# Nanobody side chains at a carboxymuconolactone decarboxylase-like surface

The site on this bacterial carboxymuconolactone decarboxylase-like domain-containing protein poses a problem of mixed chemistry. Its helices display aromatic and aliphatic side chains among charged ones, so a binder has to cover nonpolar surface while leaving polar groups with either water or a hydrogen-bond partner. All structures and outcomes described here are computed, and none is measured.

Target sequence: MATQTPSAAQQLIGDVAPKLVQLTDDVLFGDVWERPGLSPRDRSLITVAALTALYRTSQLPYHLRLALANGVTADELVETITHLAFYAGWPNAMSAATALKEVLAEEQPAEEPTTAHAG

Starting nanobody: EVQLLESGGGEVQPGGSLRLSCAASGFDLKNMYTSWYRQAPGKQREWVSTIGLGGLPSYAESVKGRFTISRDNAKNTLYLQMSSLRAEDTAVYYCATLPPGFWYSSGPSRWYWGQGTLVTVKP

Structure prediction before any mutation:
Amino acid sequence: MATQTPSAAQQLIGDVAPKLVQLTDDVLFGDVWERPGLSPRDRSLITVAALTALYRTSQLPYHLRLALANGVTADELVETITHLAFYAGWPNAMSAATALKEVLAEEQPAEEPTTAHAG
Amino acid sequence: EVQLLESGGGEVQPGGSLRLSCAASGFDLKNMYTSWYRQAPGKQREWVSTIGLGGLPSYAESVKGRFTISRDNAKNTLYLQMSSLRAEDTAVYYCATLPPGFWYSSGPSRWYWGQGTLVTVKP
């Protein structure tokens, strides 16, 4: 079931591929990611590793953000990428590290807590 | 227009309980990744808990068994039930939310943060 708030997938391709959006939201994120057999943290590490190894640079930034939201630390992501240089390839690791650097620069809690003052 | 407003902080004795709330406006919390973080004076921000799109909770090791995260979709509100509070739990607690997942990097990428609510556990 699609959410009341548009998902990222809905915003990106909902006008072209509404069924793929439904499967992404309801099955991938709403079912598979919620299954208890692996923690959200473990699922995030596995997903980041797969995207790095398959050179999916467009999808990495979101999943790096989600890994942080699931309790993976920035230091652990650096270790993951460093490890993968030796198994997935040096260019893959360099691209993932570049994406992580940009995510960390954008994902800091506000340099000031701006919404706290405005609202 | 998107806002998160925390409440429920205060002073409490060791071993006591508090319930923090985070009311969202300008968007629906349904199926959002929403988290609690905390920052003690002089320390770095620390992740506390996240509730996933379908309601699956995750916790930092330091709070497992003592804190419970939940979401009330009808009230568009995130909660953190804190019990067995200790002096090291003293901090400003922030709620934060990440929009639902993208397969591409071009979507919204920003966390939305609240202003924080202070929790003080007295010695």
């Amino acid at each position: 079931m699609a959410t009341q708030t548009p998902s990222a997938a809905q915003q990106l391709i909902g006008d072209v591929a509404p069924k793929l959006v439904q499967l992404t939201d309801d099955v991938l994120f709403g079912d598979v990611w919620e299954r208890p057999g692996l923690s959200p943290r473990d699922r995030s590490l596995i997903t980041v590793a797969a995207l790095t190894a398959l050179y999916r640079t467009s999808q990495l930034p979101y999943h790096l953000r989600l890994a942080l939201a699931n309790g993976v630390t920035a230091d652990e992501l650096v270790e993951t990428i460093t490890h993968l240089a030796f198994y997935a390839g040096w260019p893959n690791a360099m691209s993932a590290a570049t994406a992580l650097k940009e995510v960390l620069a954008e994902e800091q809690p506000a340099e000031e807590p701006t919404t706290a003052h405005a609202g | 227009e998107v806002q998160l407003l925390e409440s429920g902080g205060g002073e409490v004795q060791p071993g006591g309980s508090l319930r923090l709330s985070c009311a969202a406006s300008g968007f629906d919390l349904k199926n959002m990744y929403t988290s609690w973080y905390r920052q003690a004076p002089g320390k770095q921000r620390e992740w506390v808990s996240t509730i996933g799109l379908g309601g699956l909770p995750s916790y930092a090791e330091s709070v497992k068994g003592r804190f419970t995260i939940s979401r009330d979709n009808a009230k568009n509100t995130l909660y953190l039930q804190m019990s067995s509070l200790r002096a090291e739990d003293t901090a400003v607690y922030y709620c934060a939310t990440l929009p639902p997942g993208f397969w591409y990097s071009s979507g919204p990428s920003r966390w939305y943060w609240g202003q924080g609510t202070l929790v003080t556990v007295k010695p």

Each variant makes one or more swaps in the nanobody and is compared with the parent sequence, the best design up to that point.

## CDR3 and the helix bearing target Tyr62 and Arg65

The first variant combines G54D, L98T and G101P and is expected to be a much weaker binder. In the parent sequence, the backbones of Gly54 in CDR2 and Gly101 in CDR3 hydrogen-bond to target Glu34 and Tyr62, respectively, while Leu98 rests against target Arg65. The variant cannot be placed reliably on the target. Proline restricts the backbone and lacks an amide hydrogen, which could disturb CDR3, but no swap can be singled out.

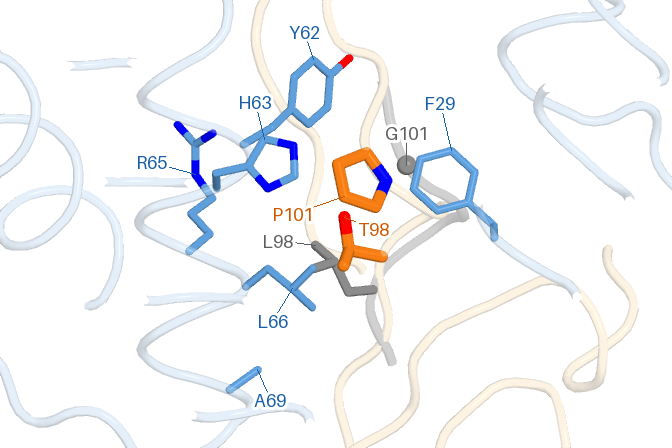
G101P and L98T near target Phe29, Tyr62, Arg65 and Leu66, with old side chains in gray, new ones in orange and target residues in blue. Here and below, any dashes link polar atoms that lie close in one sampled model; some don't hold up in repeat predictions, and the text doesn't count them.

W111F, in CDR3, is favored by the calculation and enters the parent sequence. Tryptophan contacts target Ala69 and Glu107 and hydrogen-bonds to the latter. Phenylalanine gives up that bond but keeps both neighbors and adds target Arg65 and Leu68. Binder Tyr37 also gains a hydrogen bond to the target Leu68 backbone, and binder Leu98 meets target Tyr62. The smaller ring may let this face settle more closely on the helix.

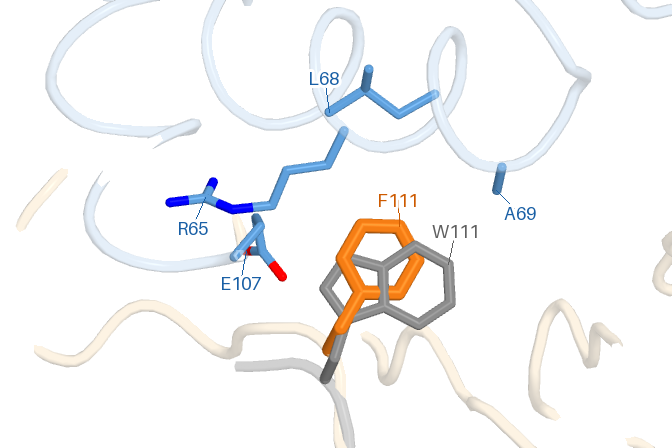
W111F among target Arg65, Leu68, Ala69 and Glu107.

## CDR1, CDR2 and the target's N-terminal region

For N31F in CDR1, the predicted effect is neutral, and the parent sequence stays. Asparagine hydrogen-bonds to the backbone of target Thr5, whereas phenylalanine only grazes that residue. Binder Leu53 also loses contact with target Phe29. Neither interaction appears essential.

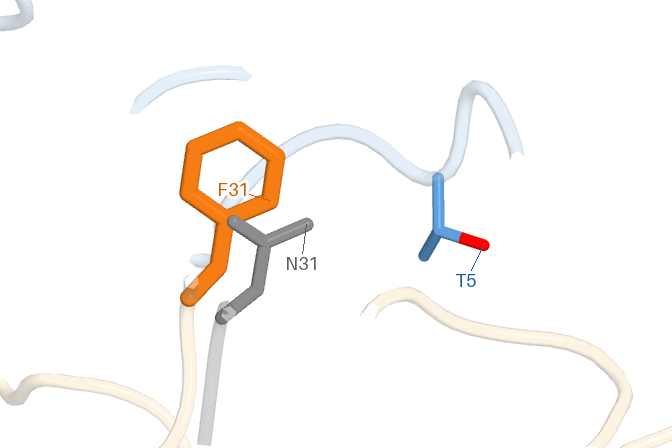
N31F beside target Thr5.

With F27T, L53V and Y104A, one swap in each CDR, the nanobody is expected to be a stronger binder, and all three are carried forward. Phe27 brushes target Thr3 and Thr5, and threonine brushes only the latter. Val53 keeps the backbone hydrogen bond to target Glu34 but lacks leucine's packing against target Phe29 in this model. Tyr104 lies against target Leu12 and Ser58, while alanine scarcely reaches the serine. These reduced contacts do not explain the gain, and the swaps' separate contributions are unknown.

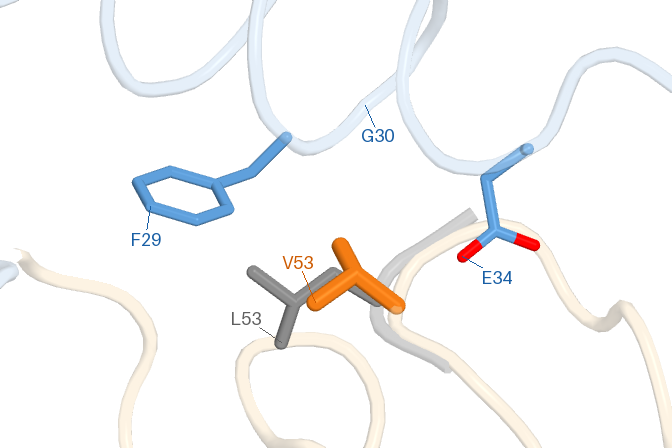
L53V with target Phe29, Gly30 and Glu34.

D28E leaves the prediction essentially unchanged and is not kept. The CDR1 aspartate skims target Thr3, and the longer glutamate skims target Gln4 as well, preserving the charge at the edge of the site. New contacts from binder Arg45 to target Glu107 and Pro109, and from binder Ser109 to target Tyr62, bring no net benefit.

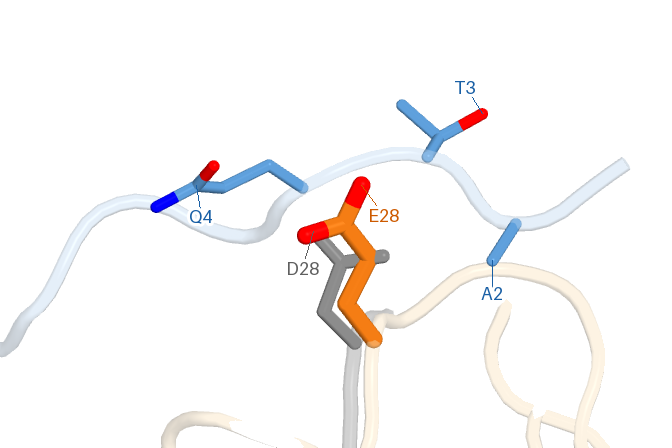
D28E near target Ala2, Thr3 and Gln4.

Y33L, also in CDR1, is disfavored by the calculation. Tyrosine spans target Phe29 and Leu66, but leucine reaches only the latter, and the backbone of binder Pro99 loses its hydrogen bond to target Tyr62. The broad ring probably covers this nonpolar patch better than a shorter, branched chain. Added contacts at binder Arg45 do not compensate.

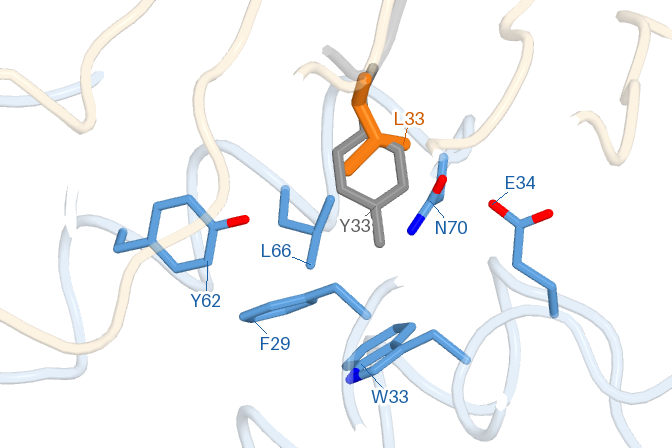
Y33L amid target Phe29, Trp33, Tyr62 and Leu66.

The calculation is indifferent to S35Y, so serine remains. This CDR1 position goes from a glancing contact with target Ala69 to firm packing, and CDR3 gains contacts with target Gln11, Tyr62 and Arg65. However, binder Phe111 loses target Ala69, and binder Tyr37 loses its bond to target Leu68. The added ring seems to trade one set of interactions for another.

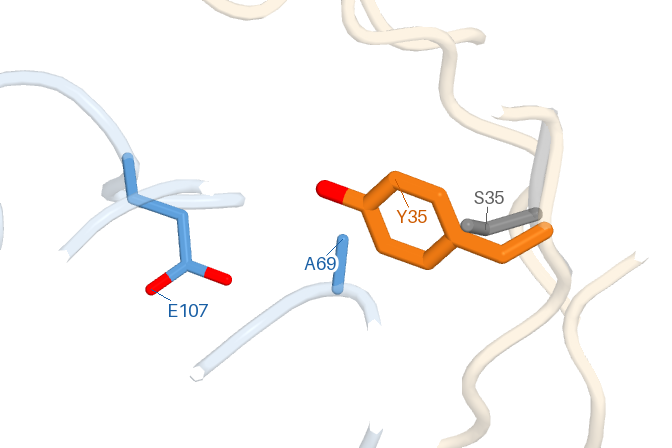
S35Y with target Ala69 and Glu107.

## The CDR3 face and the interface rim

P99F in CDR3 has no appreciable predicted effect and is set aside. The proline backbone hydrogen-bonds to target Tyr62, while phenylalanine, in a shifted pose, only brushes target Gln11. Binder Gly101 and Tyr37 lose their hydrogen bonds too, and binder Pro100 moves from target Phe29 to target Ala8. That new contact and a bond from binder Asp28 to the target Thr5 backbone may offset the losses.

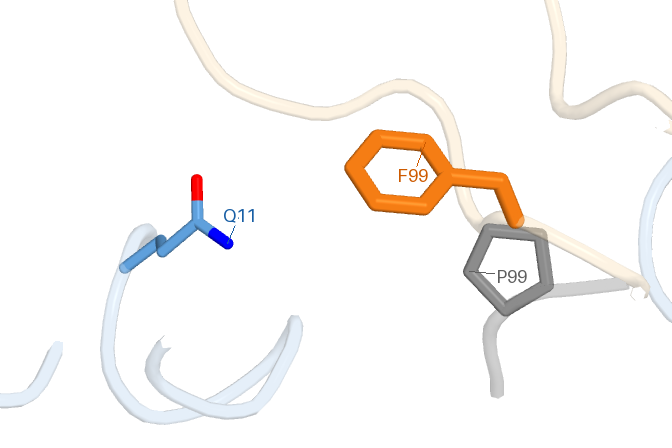
P99F near target Gln11, with the old binder superimposed on the new pose.

R110G is neither favored nor disfavored, and arginine stays in CDR3. Its side chain lies along target Arg65, which glycine hardly touches. Packing two positively charged side chains together may be worth little overall.

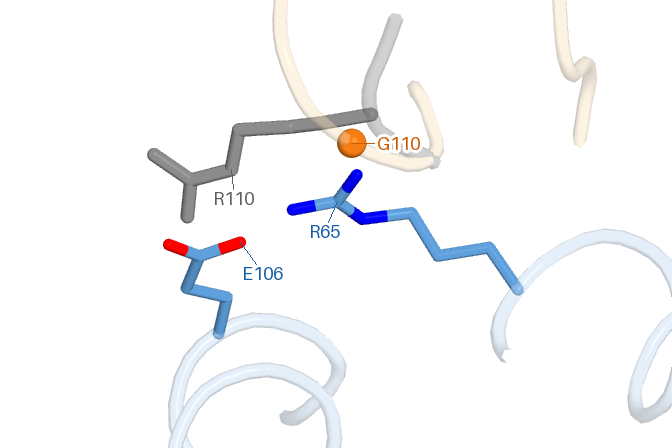
R110G beside target Arg65 and Glu106.

A variant with K30I is expected to bind about as well as the parent sequence and is not adopted. Neither lysine nor isoleucine makes a persistent target contact from this CDR1 position, which fits the result, although binder Ser109 picks up target Tyr62.

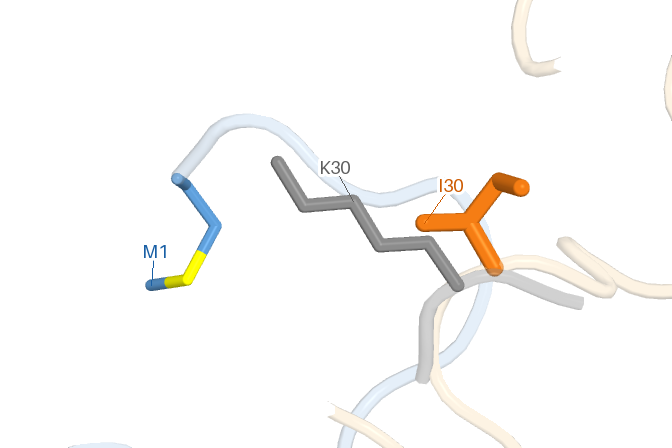
K30I and target Met1.

For R110L, the predicted effect is negative. Leucine gives up arginine's contact with target Arg65 and finds no lasting partner. Binder Phe111 also loses that target residue, while binder Ser105 gains target Ser58. Since glycine is tolerated here, the cost more plausibly comes from adding an unpartnered hydrophobic group than from removing arginine.

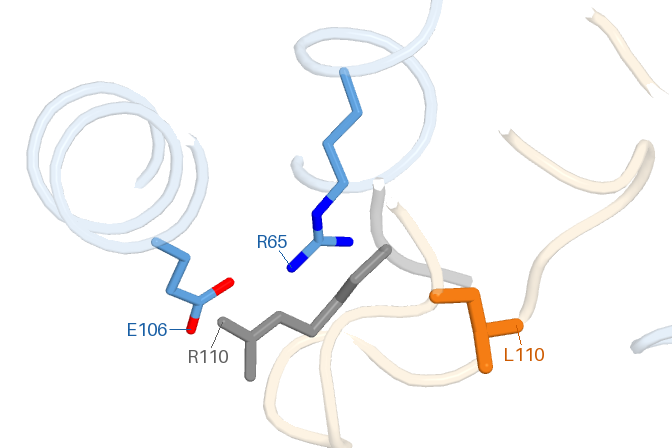
R110L with target Arg65 and Glu106.

Together, G54Y, F102Q and W103L are expected to give a weaker binder. The pose shifts, and Tyr54 adds packing against target Phe29, Gly30 and Glu34 while retaining glycine's backbone bond. In CDR3, Gln102 still meets target Tyr62 as phenylalanine does, but Leu103 keeps little of tryptophan's contact with target Leu12. Losing aromatic surface in CDR3 may outweigh the added packing, though the swaps are not tested separately.

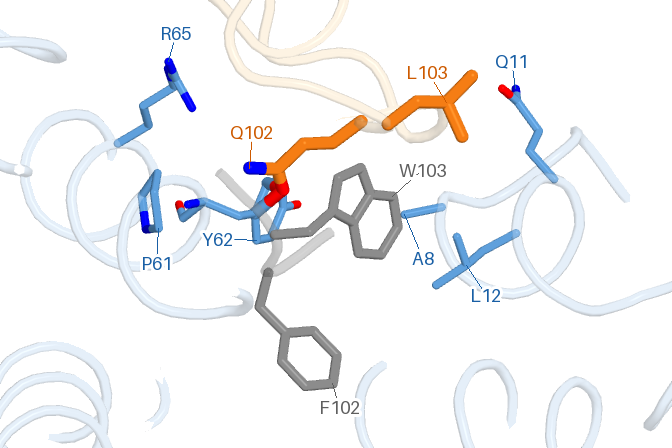
W103L and F102Q near target Gln11, Leu12, Tyr62 and Arg65, with the old binder overlaid on the new pose.

The calculation disfavors R110M. Like leucine, methionine loses the contact with target Arg65 and forms no stable replacement, although binder Arg45 gains target Pro109. Even a flexible hydrophobic chain seems poorly suited to this charged neighborhood.

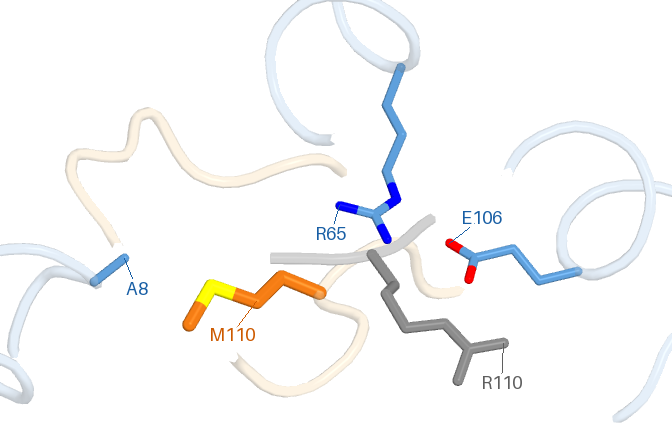
R110M near target Ala8, Arg65 and Glu106.

Combining D28T, A104D and F111L has a negative predicted effect. Thr28 replaces a faint contact with target Thr3 by packing and hydrogen bonding at target Thr5, and Asp104, like alanine, only skims target Ser58. Leu111 holds none of phenylalanine's contacts with target Arg65, Leu68, Ala69 and Glu107. Loss of the ring is a plausible cause, but the other swaps may contribute.

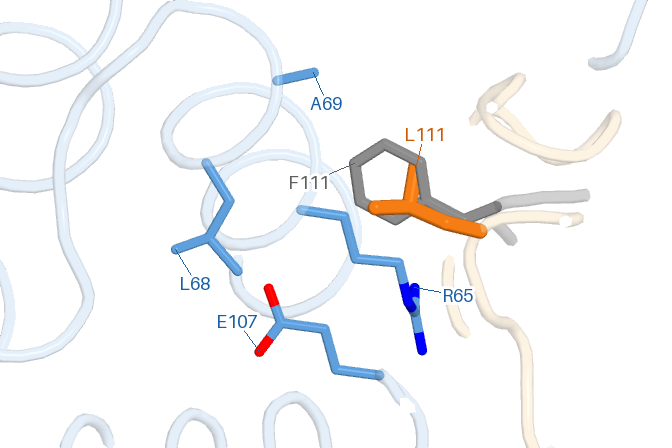
F111L among target Arg65, Leu68, Ala69 and Glu107.

The variant carrying D28R, F102W and R110F is disfavored by the calculation. In an altered pose, binder residue 28 goes from grazing target Thr3 to resting on target Gln4. Trp102 lies against target Leu28, Phe29 and Gln59 instead of Tyr62, and Phe110 meets target Glu106 instead of Arg65. A nonpolar ring beside a carboxylate may be unfavorable, echoing the other hydrophobic swaps at 110, but its share of the loss is unknown.

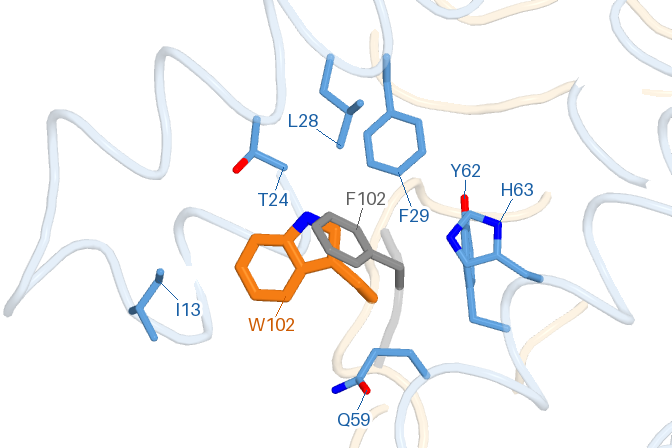
F102W with target Leu28, Phe29, Gln59 and Tyr62.

## Around target Phe29, Glu34 and Arg65

P100A in CDR3 has a positive predicted effect and joins the parent sequence. Alanine packs against target Phe29 just as proline does, and the gains lie elsewhere. Binder Asn31 meets target Ser7, binder Ser105 hydrogen-bonds to target Gln11, and binder Ser109 rests on target Tyr62. Removing the proline ring may free the loop to adjust while preserving a small nonpolar contact.

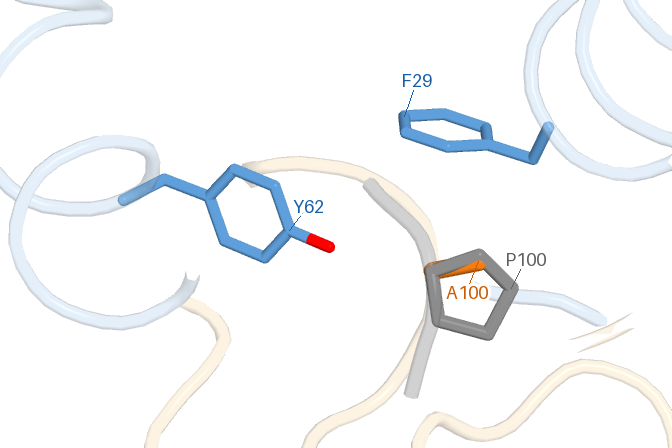
P100A beside target Phe29 and Tyr62.

With D28T, G52Y and S109D, the nanobody is expected to be a far weaker binder. Thr28 hydrogen-bonds to target Thr5 but lacks the packing that aspartate now makes with target Gln4 and Thr5. Where Gly52 in CDR2 only brushes target Glu34, tyrosine covers target Glu34 and Pro40 and bonds to target Asn70. Asp109 keeps the backbone bond to target Arg65 and adds a salt bridge, but loses target Tyr62. Binder Asn31, Val53 and Gly55 lose their respective interactions with target Ser7, Phe29 and Glu34. Crowding of CDR2 or the cost of desolvating aspartate could contribute, though neither is isolated.

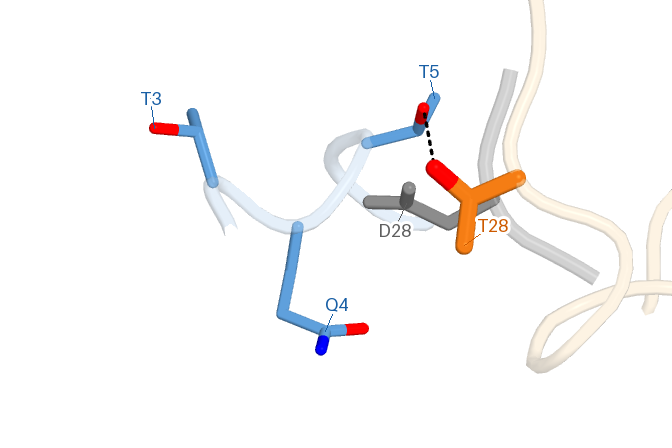
D28T near target Thr3, Gln4 and Thr5.

## The whole interface

The best design carries F27T, L53V, P100A, Y104A and W111F. It is expected to be a much stronger binder than the starting nanobody, and its interface is predicted with confidence.

Final sequence: EVQLLESGGGEVQPGGSLRLSCAASGTDLKNMYTSWYRQAPGKQREWVSTIGVGGLPSYAESVKGRFTISRDNAKNTLYLQMSSLRAEDTAVYYCATLPAGFWASSGPSRFYWGQGTLVTVKP

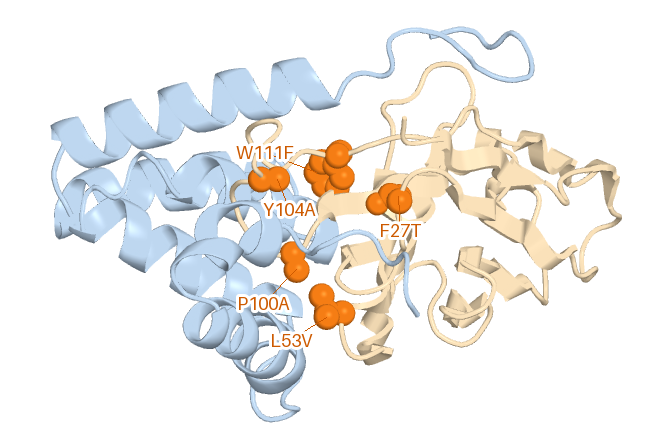
The final complex, with the target in pale blue, the binder in pale orange and side chains that differ from the start as orange spheres.

The predictions favor aromatic side chains fitted to the target's helices. Binder Tyr33 spans target Phe29 and Leu66 and does better than leucine, while binder Phe111 covers target Arg65, Ala69 and Glu107 and does better than tryptophan. Binder Leu98, Phe102 and Trp103 extend the nonpolar face, though they are changed only in combinations. Alanine is preferred to proline at binder position 100, and smaller residues at 27, 53 and 104 are favored as a group.

Much of the modelled polar recognition involves backbone atoms. Binder residues 53 to 56 bond through their backbone to target Glu34, and CDR3 does so to target Tyr62 and Arg65. Binder Tyr37, Trp47 and Thr50 supply hydrogen bonds to the target backbone at Leu68 and Ala69. The predictions favor preserving this arrangement and avoiding bulky hydrophobic residues at binder position 110. They give no reason to enlarge a side chain merely for extra contacts, which here repeatedly accompany an unchanged or poorer result.